A glutamate is the most distinctive feature of this site: a negative charge set among aromatic side chains, so that charge and greasy surface lie side by side. It belongs to the gamma-glutamylcyclotransferase AIG2-like domain-containing protein, the target here.

Target sequence: MKTKIYGAYGSNINLEQMAYRCPHAEVYKVGYINGYRLTFRSGGFANIEKSEGDRVPVLLWVITEQCEKTLDHYEGYPSFYIKQNISVEIDNGEDTIEAMFYVMDDKYCQKMQTPTEYYYGGIERGYKSNSMPVEELKTAFERCMAEVN

The binder is a small helical protein of 66 residues. Its starting sequence was the first template, meaning the best design so far, against which each new variant was compared.

Starting binder: DKEIIKETIRKFLRQSGLDSPELEENYDKEEVLEFFSQFKDYPEEILEVVKDHPEIYELAKEAIEQ

In silico complex, binder last:
Amino acid sequence: MKTKIYGAYGSNINLEQMAYRCPHAEVYKVGYINGYRLTFRSGGFANIEKSEGDRVPVLLWVITEQCEKTLDHYEGYPSFYIKQNISVEIDNGEDTIEAMFYVMDDKYCQKMQTPTEYYYGGIERGYKSNSMPVEELKTAFERCMAEVN
Amino acid sequence: DKEIIKETIRKFLRQSGLDSPELEENYDKEEVLEFFSQFKDYPEEILEVVKDHPEIYELAKEAIEQ
Repeated sequence: MKTKIYGAYGSNINLEQMAYRCPHAEVYKVGYINGYRLTFRSGGFANIEKSEGDRVPVLLWVITEQCEKTLDHYEGYPSFYIKQNISVEIDNGEDTIEAMFYVMDDKYCQKMQTPTEYYYGGIERGYKSNSMPVEELKTAFERCMAEVN
Repeated sequence: DKEIIKETIRKFLRQSGLDSPELEENYDKEEVLEFFSQFKDYPEEILEVVKDHPEIYELAKEAIEQ
């Protein structure tokens, strides 16, 4: 069975939600993507965007081909999100691995939009469950709030 | 852009499990109201997307009429 490494930075960090969507997916590692920042765009949905000097914590998953098809549906691929391979720093910067990411199509990135409490809270719980530092998540939310108003 | 708004609403429905005719009882009603309230300047686009889902249609109307 073919598998690949998928990087989550939004709702799929939440282990309960991901277990529902992709019951055969397995957590691999927490890592960082350098040169990106986390944002909230159309619908309040999460995105990653190039930003020199920044980084985003991510959760790496081992996923099956069937899981990828299911995720494509939830993400609205290829119209809402597209796919990109991005290098992920793991093991405290001692190694890197390529992972597939869903990145929002530019036409949905015209304005910041506040995530719902349910959506943001689900991501925050995922960070806690995986012992991920919340600094970048909180900064992204604060930046979004400042720009919306 | 009206088509961007409609596709964003469809994305929400898919992510929330609300794009099926068999709606689960445990969906978060407050999340649905909060989401649609952010699009209340686009009432026709909201109602068009959810027209075949009576329960969500009524929540959308509630959010629009605040």

The structures and binding outcomes described here were all computed, not measured.

The glutamate is E75 of the target, with the target's Y74, F45, F80 and Y81 close by. Helix 1 of the binder lay across this patch, with the binder's K11 reaching E75. Helix 2 ran along a second stretch of the target, from Q113 to Y118.

The first step combined three mutations: D to L at position 28, E to I at position 31 and E to N at position 34. In the template, D28, in a loop, packed on the target's Y118. On helix 2, E31 hydrogen-bonded to T116, and the side chain of E34 hydrogen-bonded to the backbone of E117. The triple mutant was strongly disfavored by the calculation, and the template stayed as it was. No dependable placement on the target emerged, so there were no new contacts to read. Two acidic residues with hydrogen bonds had been replaced together, which may have contributed, but the three effects can't be separated.

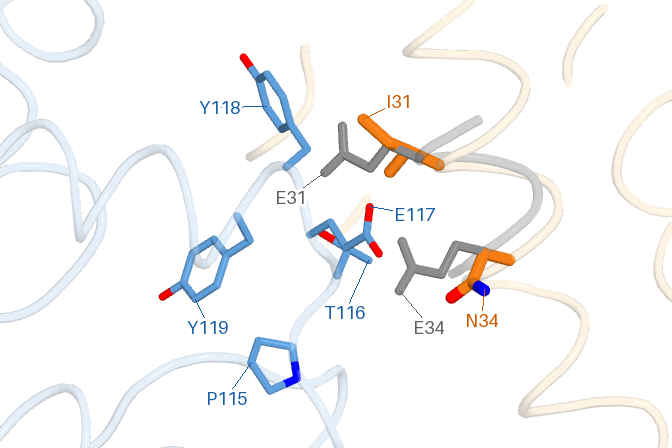
Mutations E31I and E34N, with old side chains in gray and new ones in orange, near the target's T116, E117 and Y118 in blue. Here and below, any dashes link polar atoms that lie close in one sampled model; only those that persist from model to model count as bonds in the text.

The next step was a single mutation, F to Y at position 39 on helix 2. F39 had packed on the target's Q113. The change was favored by the calculation, and Y39 was carried forward into the template. The new side chain hydrogen-bonded to Q113 and to the backbone of the target's G43, while the binder's T8 lost its hydrogen bond to S42. Tyrosine keeps the aromatic ring and adds a polar hydroxyl, a likely reason for the gain.

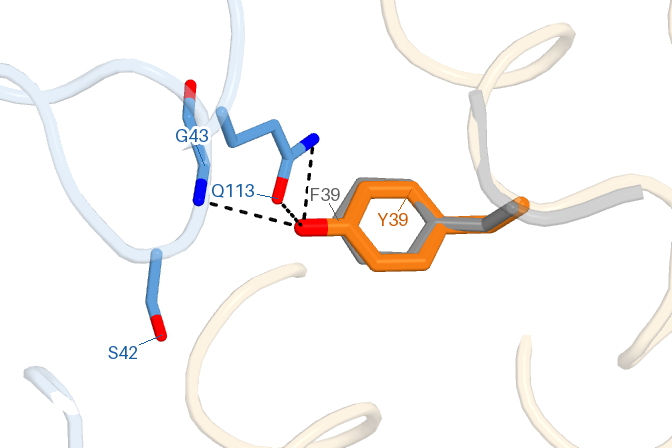
Mutation F39Y beside the target's S42, G43 and Q113.

Then came Q to K at position 38, also on helix 2. Q38 had hydrogen-bonded to the target's Q113 and to the backbone of T114. By the model, the variant was about as likely to bind as the template, which was kept. K38 hydrogen-bonded to the side chain of T114 instead. One polar arrangement probably stood in for another.

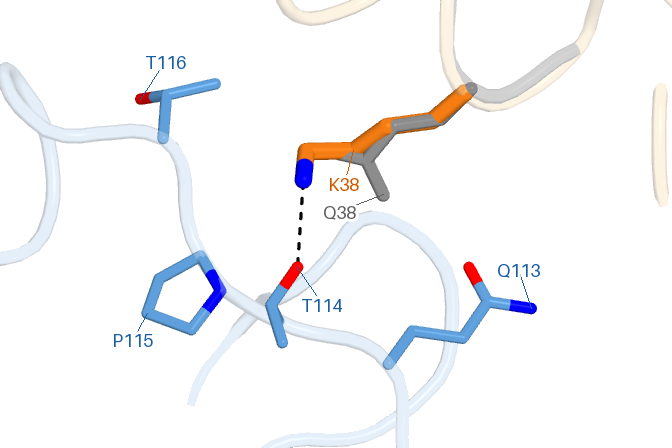
Mutation Q38K beside the target's Q113, T114 and T116.

Three helix 1 mutations followed together: I to E at position 4, K to I at position 11 and Q to S at position 15. I4 had packed on the target's Y108. K11 had formed a salt bridge with E75 and packed on the surrounding aromatics, and Q15 had touched S11, R21, F45 and Y119. The calculation neither favored nor disfavored the set, and the template stayed. I11 gave up the salt bridge but still packed on F45 and F80, so greasy contact may have offset some of the lost charge pairing. The separate contributions remain unknown.

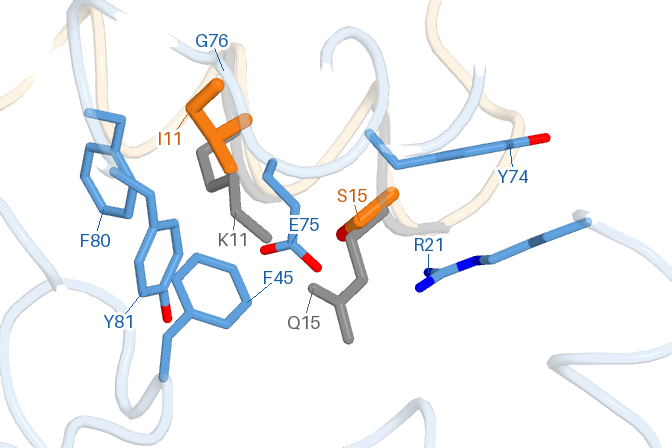
Mutations K11I and Q15S near the target's R21, F45, E75 and F80.

T to I at position 8 was tried next. On helix 1, T8 packed on the target's S42 and F80. Predicted binding hardly moved, and the template was retained. I8 kept both contacts and added Y108, but the binder's F35 lost its packing on F45. That exchange may explain the even result.

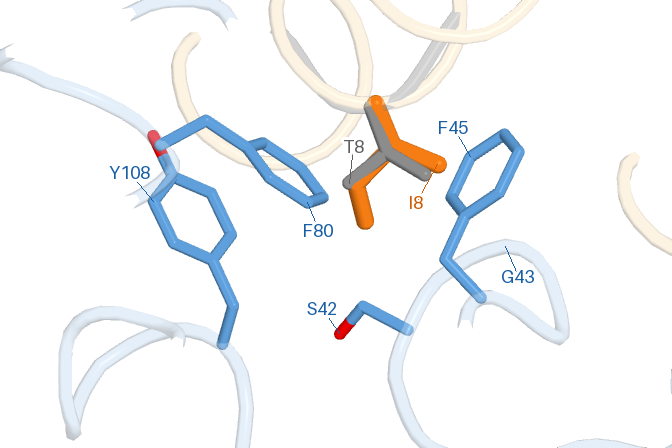
Mutation T8I beside the target's S42, F80 and Y108.

Another step joined E to L at position 7, F to I at position 12 and E to Y at position 34. E7 had hydrogen-bonded to the target's S79 and packed on Y108, F12 had packed on F45, and E34 had held the backbone of E117. This combination was far less likely to bind, by the model, so the template did not change. Its placement was too uncertain to supply contacts, and blame can't be assigned among the three.

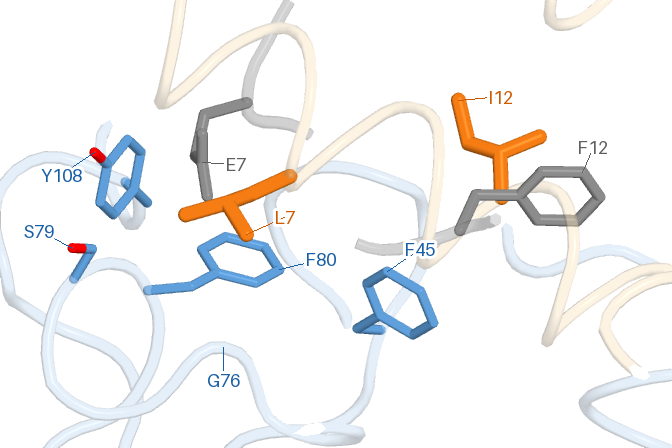
Mutations E7L and F12I near the target's F45, S79 and Y108.

Position 34 was then changed alone, from E to M. E34 packed on the target's T116 and hydrogen-bonded to the backbone of E117. Strongly disfavored by the calculation, M34 was not carried forward. It held no steady contact with the target, and the neighboring Q38 lost its hydrogen bond to the backbone of T114. Methionine's side chain can't replace the carboxylate's hydrogen bond, which probably mattered here.

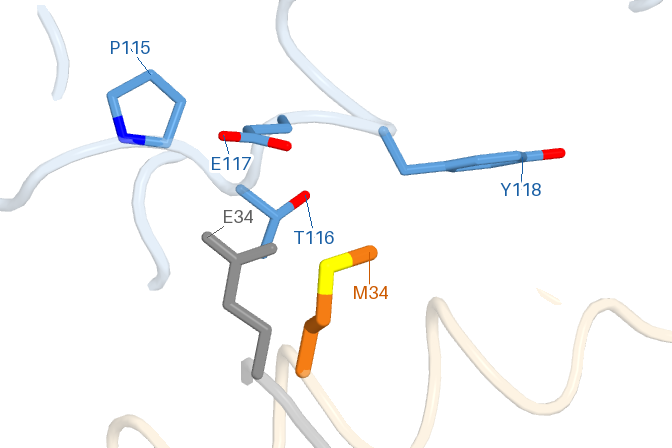
Mutation E34M beside the target's T116, E117 and Y118.

The following step paired T to G at position 8 with E to K at position 34. T8 packed on S42 and F80 of the target, while E34 made the contacts just described. The pair was much less likely to bind, by the model, and the template stood. No reliable pose was obtained. Glycine removes the side chain at position 8, and lysine reverses the charge at 34, but the step can't tell which change did the harm.

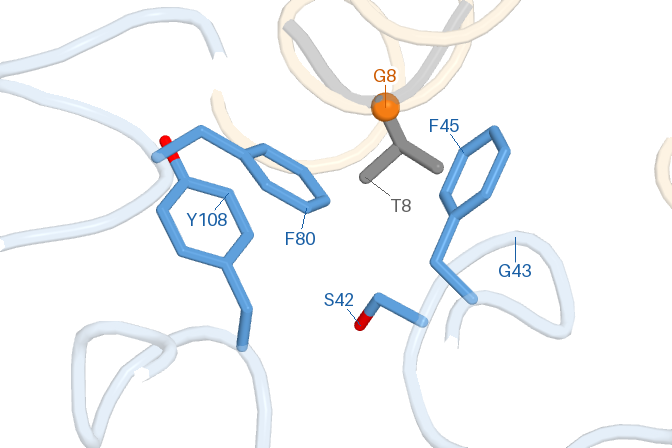
Mutation T8G, with the variant laid onto the earlier design's pose, near the target's S42, F80 and Y108.

Position 34 changed alone again, this time from E to L, with the same contacts to T116 and the backbone of E117 at stake. The calculation disfavored it by a wide margin, leaving the template in place. L34 had no steady target contact, and the binder's D28 no longer packed on Y118. Like methionine, leucine lacks a polar group to replace the lost hydrogen bond, a plausible cause.

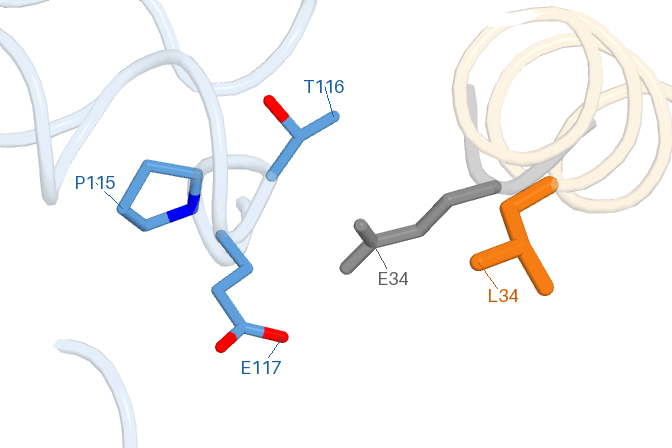
Mutation E34L beside the target's T116 and E117.

Next, E to I at position 7 was combined with R to K at position 14 and E to Q at position 31. E7 touched S79 and Y108 of the target, R14 hydrogen-bonded to the backbone of H73, and E31 packed on T116 and Y118. The trio was strongly disfavored by the calculation and was set aside. Without a confident placement, its contacts could not explain why.

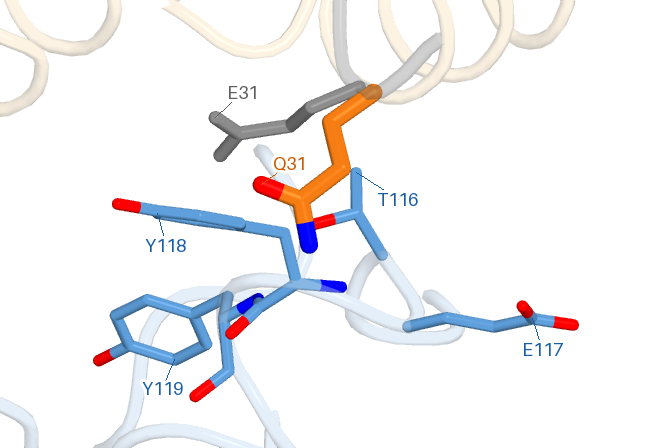
Mutation E31Q, with the variant laid onto the earlier design's pose, near the target's T116 and Y118.

E to I at position 7 was then made by itself. E7 had a hydrogen bond to the target's S79 and packing on Y108. The model rated this variant about level with the template, which was kept. I7 still packed on Y108 but lost the bond to S79, suggesting that greasy contact could largely compensate. It also suggests that the trio's trouble lay with R14K, E31Q or the combination.

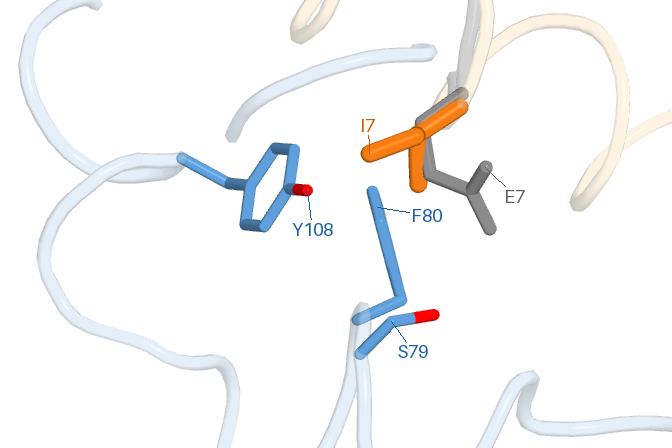
Mutation E7I beside the target's S79 and Y108.

The next step joined K to L at position 11 with Q to K at position 38. K11 had its salt bridge to E75 and its packing among the aromatics, and Q38 hydrogen-bonded near Q113 and T114. The pair was more likely to bind, by the model, and both mutations entered the template. L11 packed on F45, E75, F80 and Y81, K38 hydrogen-bonded to T114, and the binder's Q15 gained bonds to R21, E75 and the backbone of Y74. Since Q38K alone had made little difference, the gain probably came from K11L or from the pairing; leucine's greasy side chain suits the aromatic surroundings.

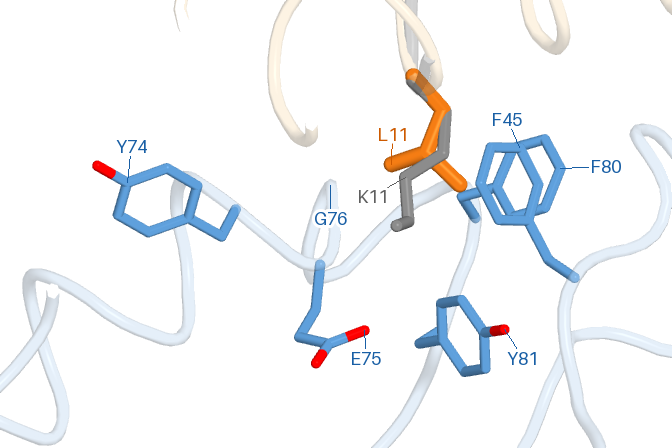
Mutation K11L near the target's F45, E75, F80 and Y81.

Three loop mutations came next: G to N at position 17, L to T at position 23 and Y to D at position 42. None of the old residues held a steady contact with the target. This set was favored by the calculation, and all three changes were carried forward. N17 packed on and hydrogen-bonded to the target's Y74, whereas T23 and D42 touched nothing steadily. The polar side chain of N17 is a reasonable candidate for the gain, though the trio was never separated.

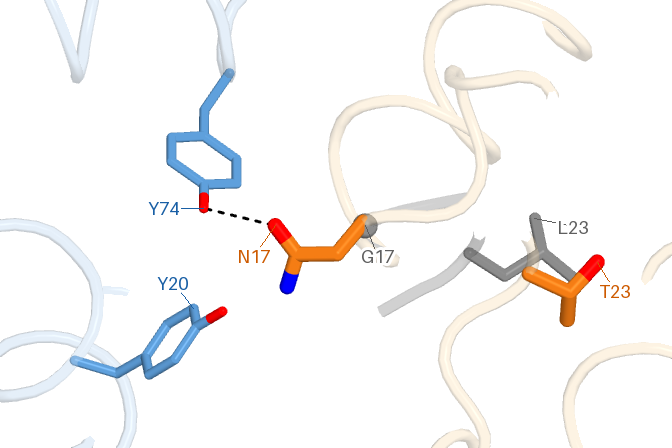
Mutations G17N and L23T near the target's Y20 and Y74.

L to Q at position 11 followed, replacing a leucine that packed on the target's F45, E75 and F80. Predicted binding was about unchanged, so L11 stayed. Q11 kept that packing and hydrogen-bonded to the backbone of Y74 and E75, while T8 lost its contact with F80. Added polar bonds may have roughly balanced the loss of a greasier side chain.

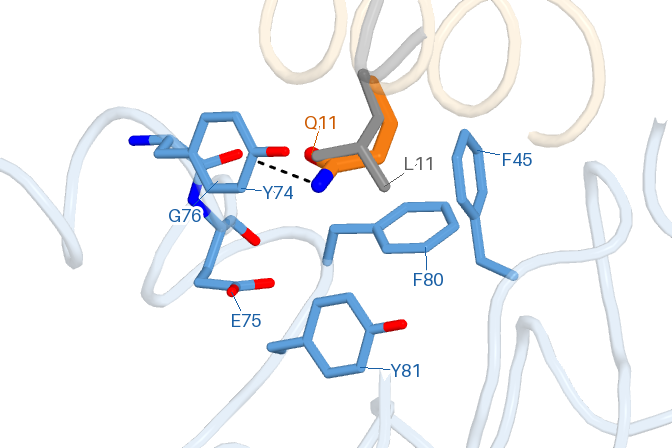
Mutation L11Q near the target's F45, Y74, E75 and F80.

Three changes were then combined: L to K at position 11, E to K at position 31 and K to A at position 38. L11 packed beside E75, E31 on T116 and Y118, and K38 hydrogen-bonded to T114. The model made this variant far less likely to bind, and the template was unchanged. K11 regained the salt bridge to E75, but K31 lost T116, A38 made only marginal contact with Q113, and Q15 lost its bonds to R21. The restored charge pair evidently did not offset the rest, whose individual costs are unknown.

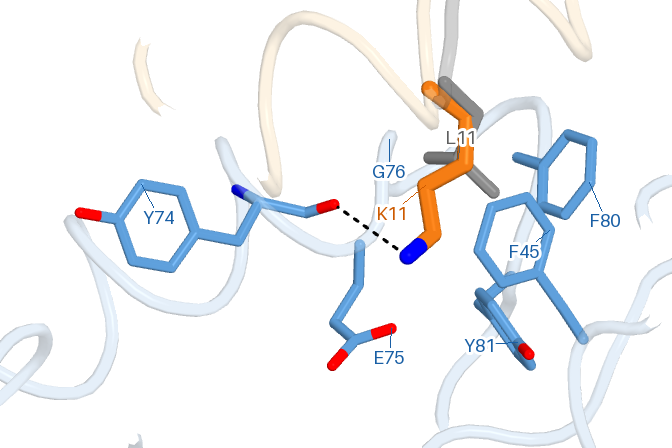
Mutation L11K near the target's F45, Y74, E75 and F80.

K to F at position 38 was tested alone, putting the hydrogen bond to the target's T114 at stake. The calculation showed no clear preference, and K38 remained. F38 packed on Q113 instead, while F35 lost its contact with T116. Packing may have made up for the missing polar bond.

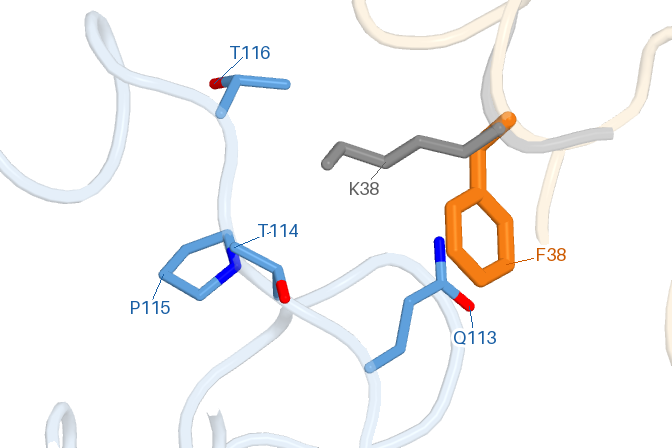
Mutation K38F beside the target's Q113, T114 and T116.

Another trio followed: L to F at position 11, E to M at position 24 and K to R at position 38. L11 sat in the aromatic patch, E24 had no steady target contact, and K38 bonded to T114. The set was disfavored by the calculation, and the template held. F11 added packing on Y81, and R38 gained bonds around T114 and P115, yet the binder's Q15 and D19 lost hydrogen bonds to the backbone of Y74 and to H73. Those losses may have outweighed the gains, but no single mutation can be blamed.

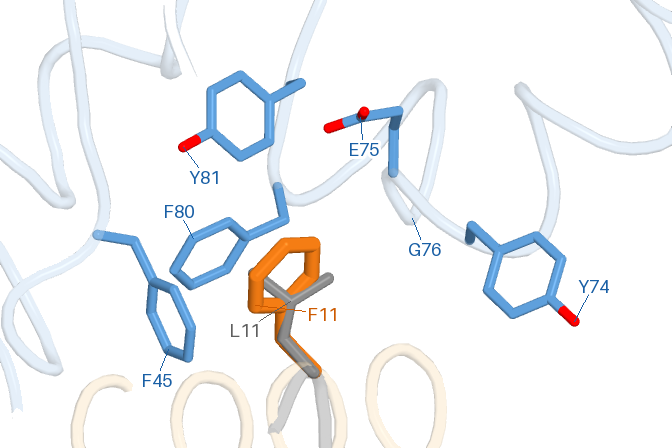
Mutation L11F near the target's F45, E75, F80 and Y81.

The step after that combined L to Y at position 11 with F to I at position 12. L11 packed on F45, E75 and F80 of the target, and F12 packed on F45. By the model, binding became much less likely, so neither mutation was kept. Y11 reached Y81 and hydrogen-bonded to E75, and I12 still touched F45, but Q15, D28 and E31 each lost packing elsewhere. The local contacts alone do not explain so large a drop.

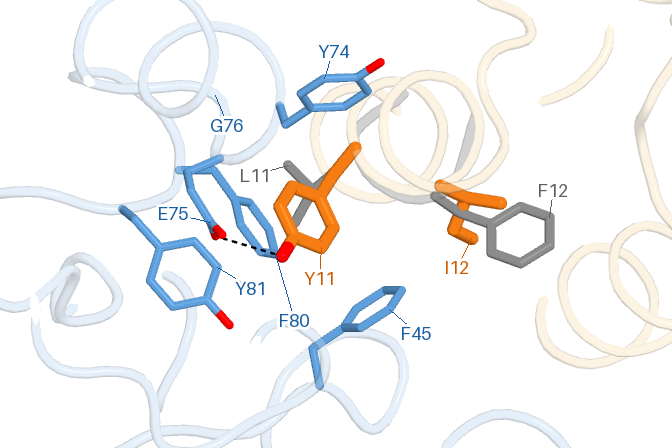
Mutations L11Y and F12I near the target's F45, E75, F80 and Y81.

In the next step, N to I at position 17 was joined with D to K at position 28. N17 hydrogen-bonded to the target's Y74, and D28 packed on Y118. The pair was less likely to bind, by the model, and the template was left alone. Neither new side chain kept a steady target contact, and Q15 lost its bonds to R21. Isoleucine cannot form the side-chain hydrogen bond that asparagine made, one possible part of the loss.

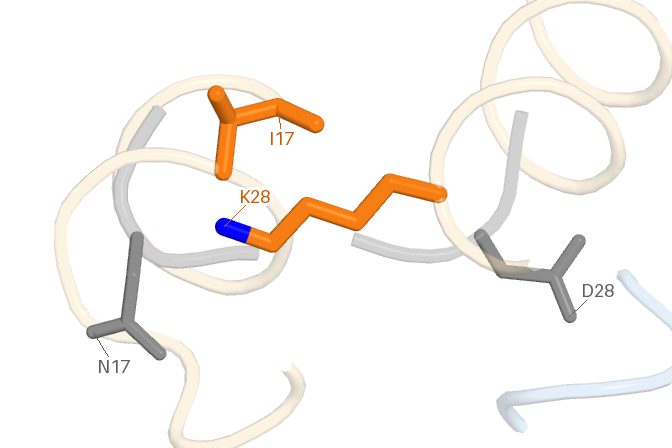
Mutations N17I and D28K, with the old binder laid onto the new pose and no target residue close enough to be drawn.

The best design overall was therefore the template reached with G17N, L23T and Y42D, which also carried F39Y, K11L and Q38K. The calculation favored it strongly over the starting binder.

Final binder: DKEIIKETIRLFLRQSNLDSPETEENYDKEEVLEFFSKYKDDPEEILEVVKDHPEIYELAKEAIEQ

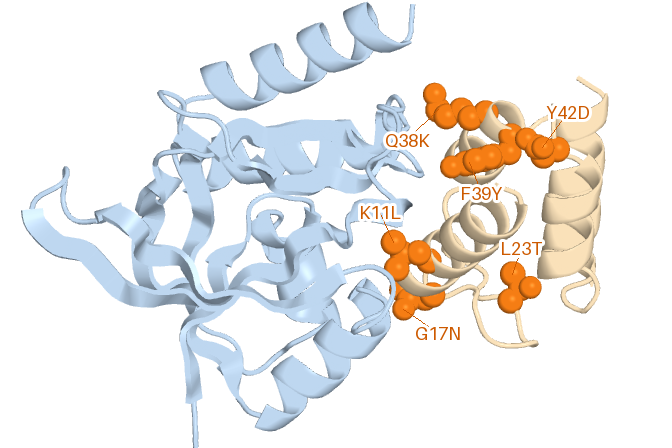
The whole final complex, with the target in pale blue, the binder in pale orange and the side chains that differ from the start as orange spheres.

For this target, the predictions favor a binder with two different faces. On helix 1, position 11 wants a side chain that packs among F45, E75 and F80. Leucine served well and glutamine about equally; a salt bridge to E75 was not essential, and the aromatic replacements appeared only in disfavored combinations. Positions 7 and 8 tolerated isoleucine. Keeping F12 and R14 is prudent, though their replacements were never tested alone.

On helix 2, E34 is the clearest position to preserve: methionine and leucine were each strongly disfavored on their own, and every combination that replaced it also fared badly. Keeping E31 is sensible too, with more doubt, because its changes always came with others. Tyrosine is favored at 39, where it bonds to Q113 and the backbone of G43. Position 38 is more forgiving, since glutamine, lysine and phenylalanine came out much alike.

In the loops, asparagine at 17 offers a polar contact to Y74, and D28 packs on Y118; both are worth keeping, although the evidence comes from combined changes. Above all, the predictions advise against trading E34 for a greasy side chain, and against judging a mutation by its new contacts alone, because several variants gained contacts locally and still lost ground.